Editing a nanobody against a DUF4440 domain-containing protein

Target, a DUF4440 domain-containing protein from Actinomycetes: MDDTSEHAEFHDLLDRWAAAIVANDADAIASFAEPDWVIVGPEGGPSRLSDFLAVVRSGELTHSEMTFEILDVRRFGDIALVLAHGTNKGEWQGEPFSADEWVSEAFVRRADGWRCVQSALTPNYAAATPPTAR

Starting nanobody, numbered sequentially along its chain: QVQLQESGGGLVQAGGSLRLSCVASGRTISFMIMVWFRQAPGKERKFVAAIQFERTDYAESVKGRFTISRDNAKNTVHLQMNSLKPEDTAVYYCHSAVFLVYLDYWGKGTQVTVSS

This is the structural model for those sequences.
């Protein structure tokens, strides 16, 4: 399998998932993930797909920009591990935010395409804006 | 902006109880991850308890003695501390974080002192 071909496939997949997120369309967002999807971030504990959809449906969380750059794709049959550099912008309860982060995604192959089962995010401290006193 | 104000600290005898409160203003906390941390003199700040929606998590050292809860109508998080021990002596900090978003807020802390 051509490594460039796999990068293009998953770049397209992540672009479409990002488009659903920027559209703030909870049903579209859900279609890219397994129902038991879990995400771990640096600011909180493991969260579930239902948690993500709840904050989107309520309007508490909106995204206006989201992009991914694929760094690596490793495929083991029907499992794919994707490493990416991601950036995004949005609002939480009207307060603007941005993120620059390393993204790890695990996908499973289903009849209707790849579905994400697990995500992990860590901040890219080299690009992060230093926090100010609060 | 979210502003967090802790209250309910004080001096208590070992075996006693205290109830800490953290009142949030500026934003609602119903969708946030709310966390209590504590810091003993000369020590690192340590996780105590967290609540996200209906799910709670506790440091092993406080399980069975402390209970975190949230009153969304009052925009308040509580930490009920029972069977207090001298090693629970610390400044207790309320912290809020948002799922997937690098926005976080800290209170100024409230002192808990447990005498033997």
């Amino acid at each position: 399998m051509d490594d460039t071909s796999e990068h293009a496939e998953f770049h397209d997949l992540l672009d479409r998932w990002a488009a659903a997120i920027v559209a703030n369309d909870a049903d579209a967002i859900a279609s890219f993930a397994e129902p038991d999807w879990v995400i771990v971030g640096p600011e909180g504990g493991p969260s579930r797909l239902s948690d993500f959809l709840a904050v989107v449906r309520s309007g508490e969380l909106t995204h206006s920009e989201m992009t991914f750059e694929i760094l690596d794709v490793r495929r083991f049959g029907d499992i794919a591990l994707v490493l990416a550099h991601g950036t995004n912008k949005g609002e939480w309860q009207g307060e603007p935010f941005s993120a620059d982060e390393w993204v790890s995604e695990a996908f499973v192959r289903r009849a209707d395409g790849w579905r994400c089962v697990q995500s992990a995010l860590t901040p890219n401290y080299a690009a992060a804006t230093p926090p100010t006193a609060r | 902006q979210v502003q967090l104000q802790e209250s309910g600290g004080g001096l208590v005898q070992a075996g006693g109880s205290l109830r800490l409160s953290c009142v949030a203003s500026g934003r609602t906390i119903s969708f946030m991850i709310m966390v209590w941390f504590r810091q003993a003199p000369g020590k690192e700040r340590k996780f105590v308890a967290a609540i996200q929606f209906e799910r709670t998590d506790y440091a092993e050292s406080v399980k069975g003695r402390f209970t975190i809860s949230r009153d969304n109508a009052k925009n308040t998080v509580h930490l009920q501390m029972n069977s207090l021990k001298p090693e629970d002596t610390a400044v207790y900090y309320c912290h809020s974080a948002v799922f997937l978003v690098y926005l976080d807020y800290w209170g100024k802390g409230t002192q808990v002192t447990v005498s033997s």

All structures and changes in binding here are computed, not measured.

Round 1. Is the Q52F/V98T variant a stronger binder than the starting design?

Prediction: No, far weaker. Originally, binder Q52 in CDR2 hydrogen-bonds to target S47, and binder V98 in CDR3 rests against target W92. The variant cannot be placed reliably. Phenylalanine cannot make that hydrogen bond and threonine is more polar than valine, so either edit could be responsible. The starting design remains the current lead.

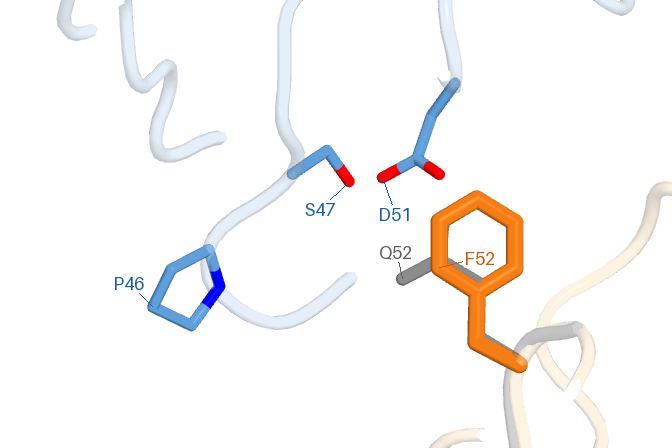
Q52F overlaid on the earlier pose near target P46, S47 and D51, with the old side chain gray, the new one orange and target residues blue. These views use one predicted model apiece and draw its polar contacts as dashes; only those that persist from model to model count as bonds in the text.

Round 2. With A97W/Y102L, would the nanobody hold the target more firmly?

Prediction: No, much less firmly. In CDR3, binder A97 touches target E43, while binder Y102 lies against target P42, E43, A99 and P123 and hydrogen-bonds to target E101. No dependable pose emerges for the variant. Leucine lacks tyrosine's ring and hydroxyl, and tryptophan may crowd its site.

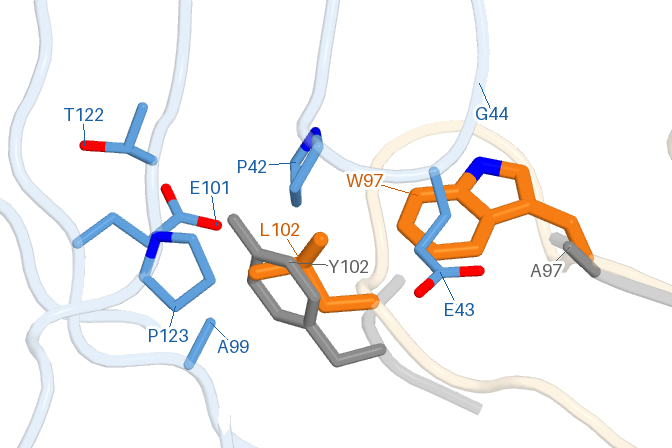
A97W/Y102L with target P42, E43, A99, E101 and P123.

Round 3. Relative to the current lead, is L103R/D104S a tighter or a looser binder?

Prediction: Tighter. Binder L103 in CDR3 touches target E95 and F97; arginine instead forms a salt bridge with E95 and a hydrogen bond to the target's P96 backbone. Serine at binder position 104 gives up aspartate's bonds to target R134, but turns a like-charge encounter with target E43 into a hydrogen bond. Better charge matching with the target's glutamates plausibly helps, although binder Y105 loses its bond to target E95. Both edits carry forward.

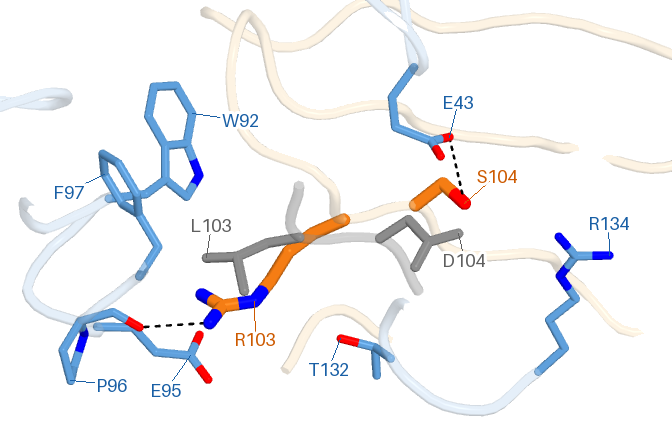
L103R/D104S with target E43, E95, P96, F97 and R134.

Round 4. What happens to binding in the T28Y/V101L variant?

Prediction: It likely goes down. Binder position 28 in CDR1 keeps its backbone hydrogen bond to target Q93. In CDR3, leucine retains valine's contact with target F97 and also reaches target W92. These contacts do not explain the decline, and the pair is dropped.

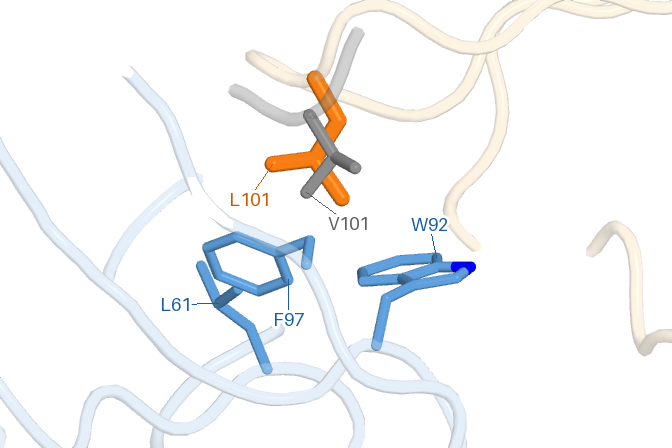
V101L with target L61, W92 and F97.

Round 5. Should F31H/A97R be avoided?

Prediction: No, it is expected to boost binding. Binder F31 in CDR1 spreads across target A54, V55, S58, E60 and W92. Histidine covers only V55 and E60, but its polar ring hydrogen-bonds to E60. Binder R97 touches target E43 as alanine does, while binder S104 loses its bond there. Both new side chains may suit their acidic neighbors, and both join the current lead.

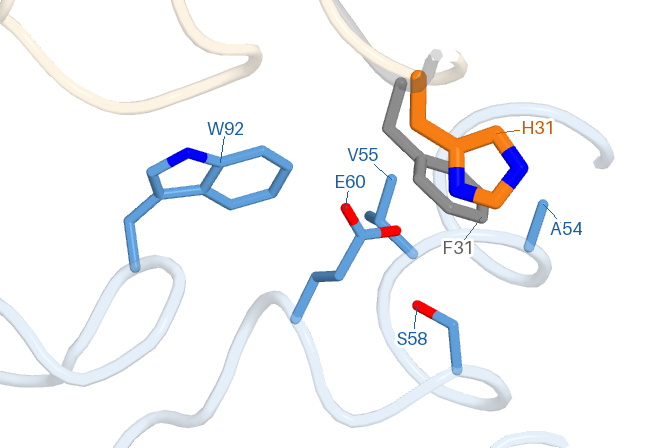
F31H with target A54, V55, S58, E60 and W92.

Round 6. Does I33H/V101Y make the nanobody a weaker binder?

Prediction: Yes, far weaker. Binder position 33 in CDR1 trades target E43 for G44 and G45, bonding to the G45 backbone. Binder Y101 keeps target F97 and adds L61 and a hydrogen bond to H63. However, binder F99 loses target I39, and binder L100 loses target F52. The larger rings may displace this hydrophobic packing, and neither is kept.

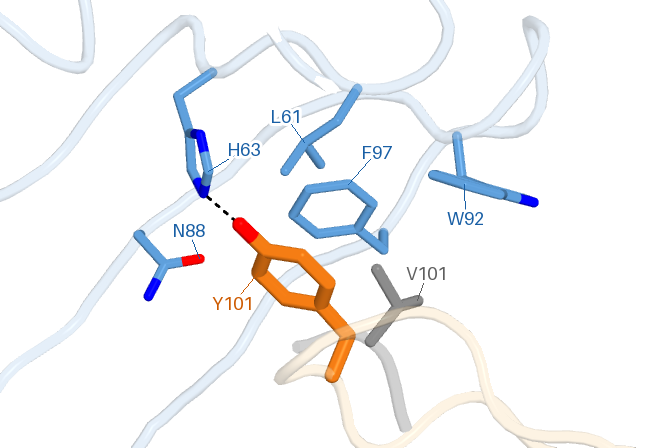
V101Y with target L61, H63, N88, W92 and F97.

Round 7. Is R55M/L100V a stronger binder than the current lead?

Prediction: No, much weaker. Binder R55 in CDR2 forms a salt bridge with target D51 despite lying against the target's positive R48; methionine merely grazes target P46. In CDR3, shortening binder L100 to valine keeps target F52 but exchanges I39 for L61. Losing either the charge pair or leucine's reach could explain the drop.

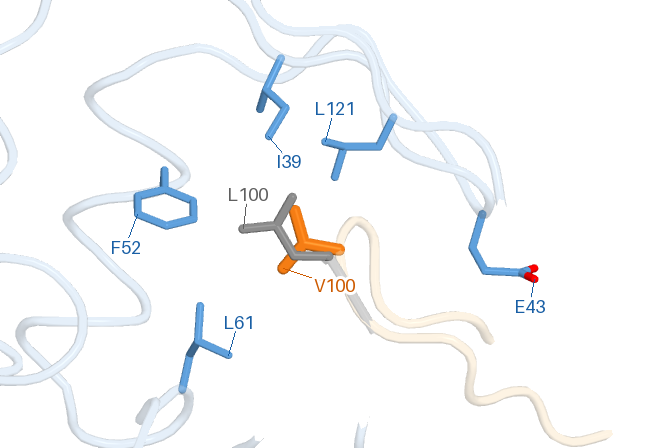
L100V with target I39, F52 and L61.

Round 8. Would R55N/V101Y give a firmer hold on the target?

Prediction: No, a far less firm one. The variant's placement is too uncertain to read contacts from. Neutral asparagine cannot replace binder R55's salt bridge to target D51, and tyrosine again adds bulk where binder V101 meets target F97. Either could be costly.

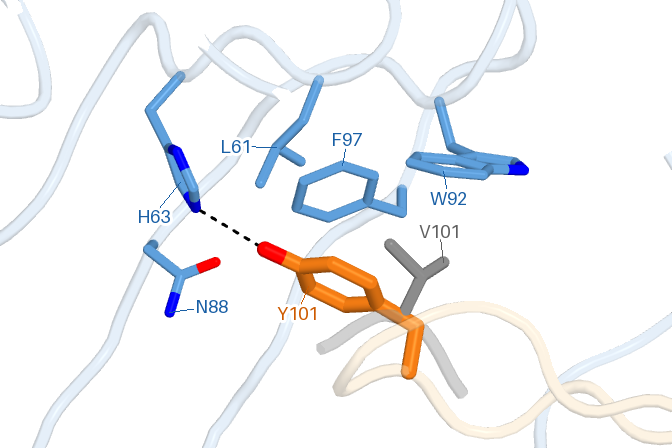
V101Y among target L61, H63, N88, W92 and F97.

Round 9. Does T28E/F53N bind more tightly or more loosely than the current lead?

Prediction: More loosely. Binder E28 preserves the backbone bond to target Q93. Binder F53 in CDR2 lies across target D51 and A54, whereas asparagine offers only a hydrogen bond to D51. That bond may not repay the lost ring contact, and an added negative charge may also suit this acidic target poorly.

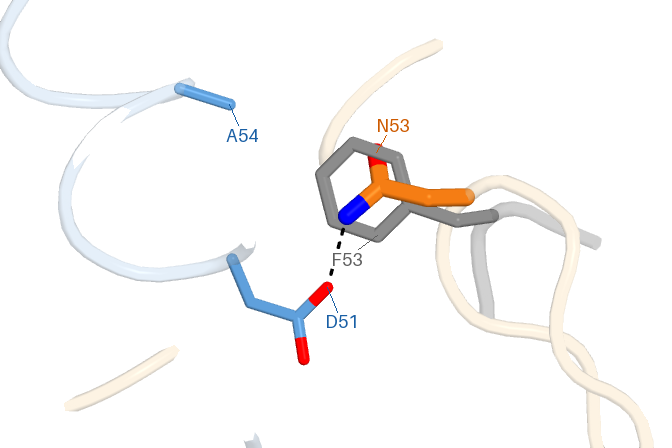
F53N with target D51 and A54.

Round 10. What does T28M/M32G do to binding?

Prediction: It likely falls sharply. In the current lead's CDR1, T28 bonds through its backbone to target Q93, and M32 leans on target W92. The variant has no trustworthy pose. Glycine removes the side chain touching that tryptophan and may loosen the loop, though T28M could contribute.

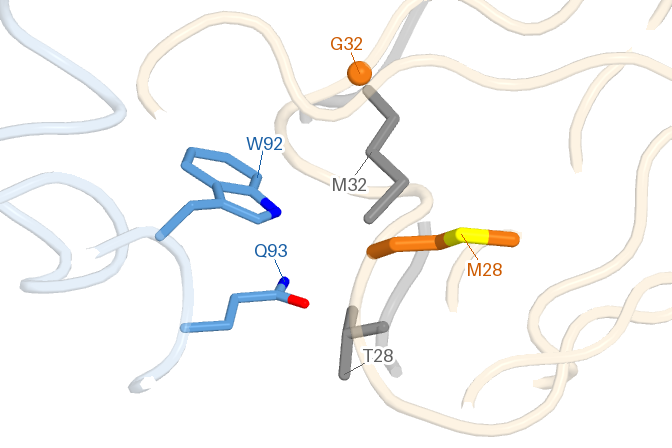
T28M/M32G overlaid on the earlier pose, with target W92 and Q93.

Round 11. Should R27F/R97T be avoided?

Prediction: Not necessarily; it comes out about neutral. Binder R27 in CDR1 touches target Q93 and forms a salt bridge with target E95, while phenylalanine only brushes Q93. Binder T97 still meets target E43, and binder V101 gains target W92. Neither arginine appears essential, but the current lead stays as it is.

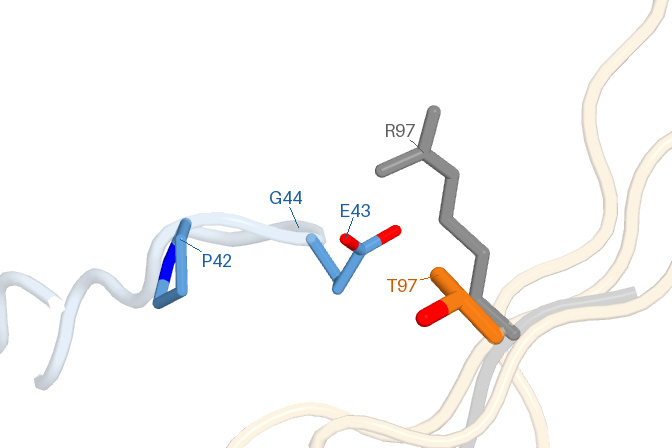
R97T with target P42, E43 and G44.

Round 12. Does R55V/L100K weaken binding?

Prediction: Yes, greatly. No reliable complex is obtained, so the reasons are inferred from the current lead. Valine cannot reproduce binder R55's salt bridge with target D51, and lysine brings a charge to where binder L100 nestles against the target's nonpolar I39 and F52.

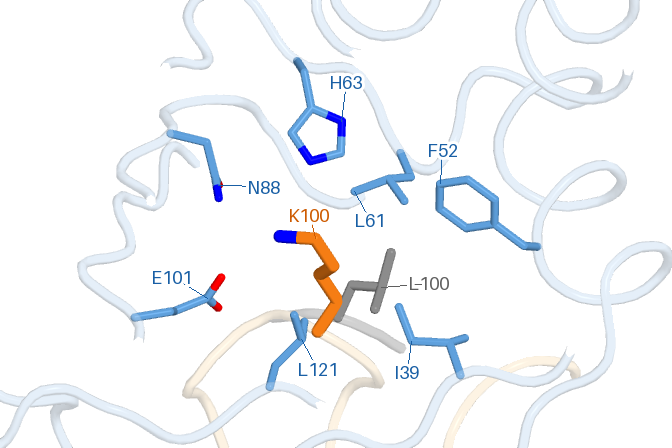
L100K with target I39, F52, L61 and L121.

Round 13. Is the R27G/T28S variant a stronger binder than the current lead?

Prediction: Yes, stronger. Binder G27 gives up the salt bridge to target E95 and scarcely reaches target Q93, while binder S28 keeps the backbone bond to Q93. Binder R103 gains a hydrogen bond to the target's E95 backbone. Smaller CDR1 residues may let CDR3 settle more favorably. Both edits carry forward.

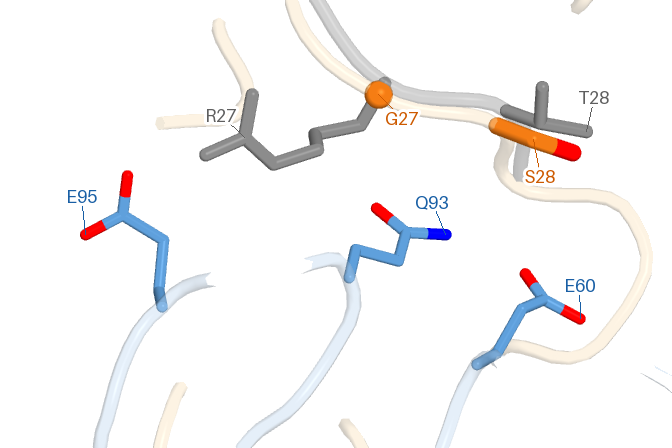
R27G/T28S with target E60, Q93 and E95.

Round 14. With F99I/S104D, would the nanobody hold on more firmly?

Prediction: Yes, more firmly. At binder position 99 in CDR3, isoleucine keeps target S47, D51, F52 and V55 and exchanges I39 for E43. Binder Q52 gains a hydrogen bond to target D51. Binder position 104 makes no lasting contact as either residue, so the compact, branched isoleucine is the likelier cause, though it is not tested alone. The pair enters the current lead.

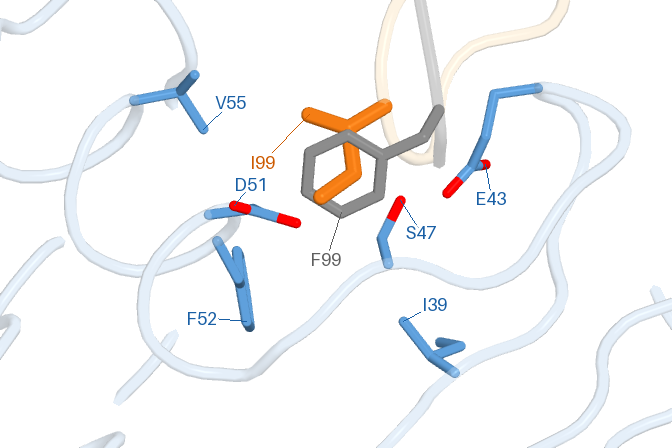
F99I with target I39, E43, S47, D51, F52 and V55.

Round 15. Relative to the current lead, is V98T/I99F tighter or looser?

Prediction: Far looser. Binder T98 still touches target W92, but brings a hydroxyl to that aromatic surface. Binder F99 regains target I39 while losing E43 and V55. Backbone-mediated bonds from binder L100 to target E43 and from binder R103 to target E95 also disappear, suggesting that the pair unsettles CDR3.

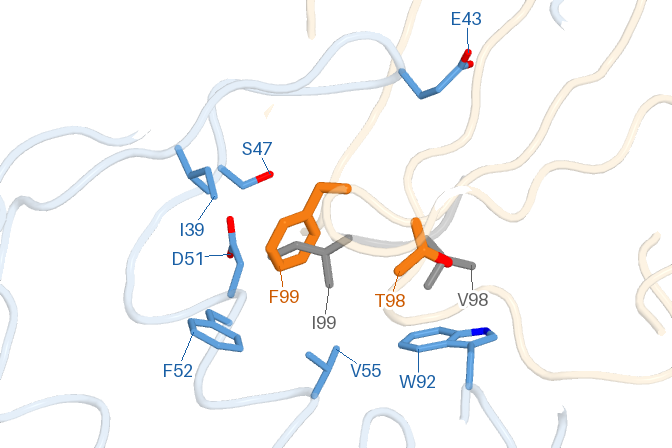
V98T/I99F with target I39, E43, F52, V55 and W92.

Round 16. What happens to binding with Q52H/L100H?

Prediction: It likely drops steeply. Binder H52 touches target D51 but lacks glutamine's hydrogen bonds to S47 and D51. Binder H100 keeps leucine's contacts, yet sets a polar ring against target I39 and F52. Binder I99 loses target F52, and binder R103 its bond to target E95. Lost bonds and a poorer hydrophobic match may both matter.

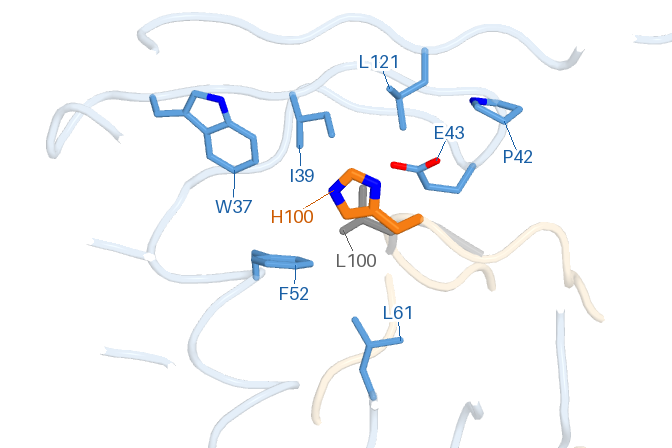
L100H with target I39, E43, F52 and L61.

Round 17. Should I99Y/L100M be avoided?

Prediction: Yes, computed binding drops heavily. Binder Y99 leaves target D51, F52 and V55 and hydrogen-bonds to the backbone of target V40 and G41. Binder M100 keeps target I39 and F52 and adds L61, but loses its backbone bond to E43. Binder Q52 and R103 also lose bonds. Tyrosine's new partners may draw the loop out of place.

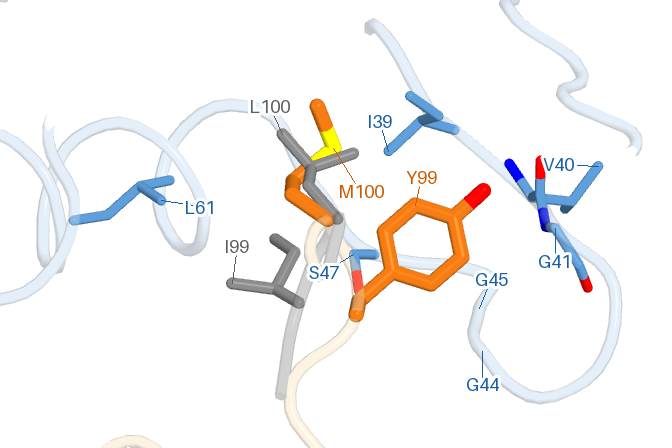
I99Y/L100M with target I39, V40, G41, S47 and L61.

Round 18. Does Q52K/R97S make the nanobody a weaker binder?

Prediction: No, binding is about unchanged. Binder K52 keeps the hydrogen bond to target S47 and bonds to the P46 backbone in place of D51. Binder S97 only skims target E43, losing arginine's bond to its backbone. Lysine's bonds may compensate, or position 97 may simply matter little. The current lead is retained.

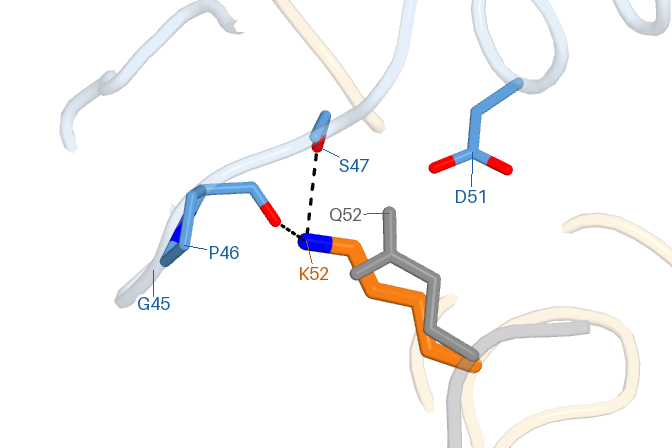
Q52K with target G45, P46, S47 and D51.

The best design overall comes from round 14 and is predicted to bind far better than the start, with a confidently modelled interface. It carries R27G/T28S/F31H/A97R/F99I/L103R, with position 104 back to aspartate.

Final nanobody: QVQLQESGGGLVQAGGSLRLSCVASGGSISHMIMVWFRQAPGKERKFVAAIQFERTDYAESVKGRFTISRDNAKNTVHLQMNSLKPEDTAVYYCHSRVILVYRDYWGKGTQVTVSS

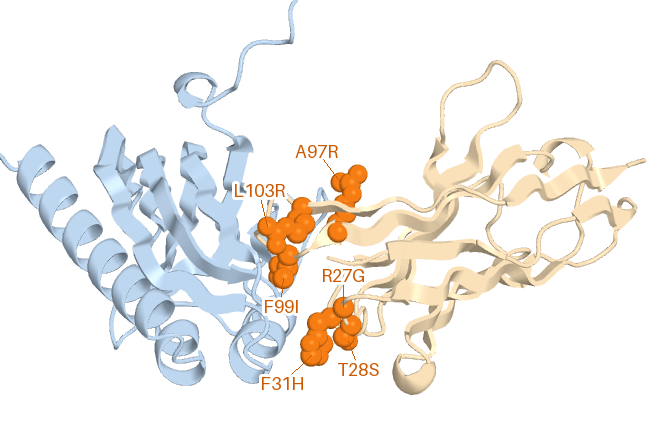
The whole final complex, with the target pale blue, the binder pale orange and side chains that differ from the start as orange spheres.

Because every edit is tested with a partner, preferences at single positions are inferences. The predictions favor a hydrophobic CDR3 center: binder V98 against target W92, binder I99 and L100 over target I39, F52 and V55, and a small binder V101 beside target F97. They also favor keeping binder M32 on target W92, binder F53 on target D51 and A54, and binder Y102 bonded to target E101.

Around that center, the predictions favor hydrogen-bond donors and positive charges facing acidic patches: binder H31 at target E60, binder R55 at target D51, and binder R103 at the backbone of target E95 and P96. Glutamine or lysine at binder position 52 can serve target S47. Small residues suit binder positions 27 and 28, and position 97 accepts arginine, threonine or serine. The predictions argue against polar residues at binder positions 98 to 100, extra bulk at 99 or 101, and removing binder M32, R55 or Y102. New hydrogen bonds that come at the expense of the hydrophobic center are not predicted to pay off.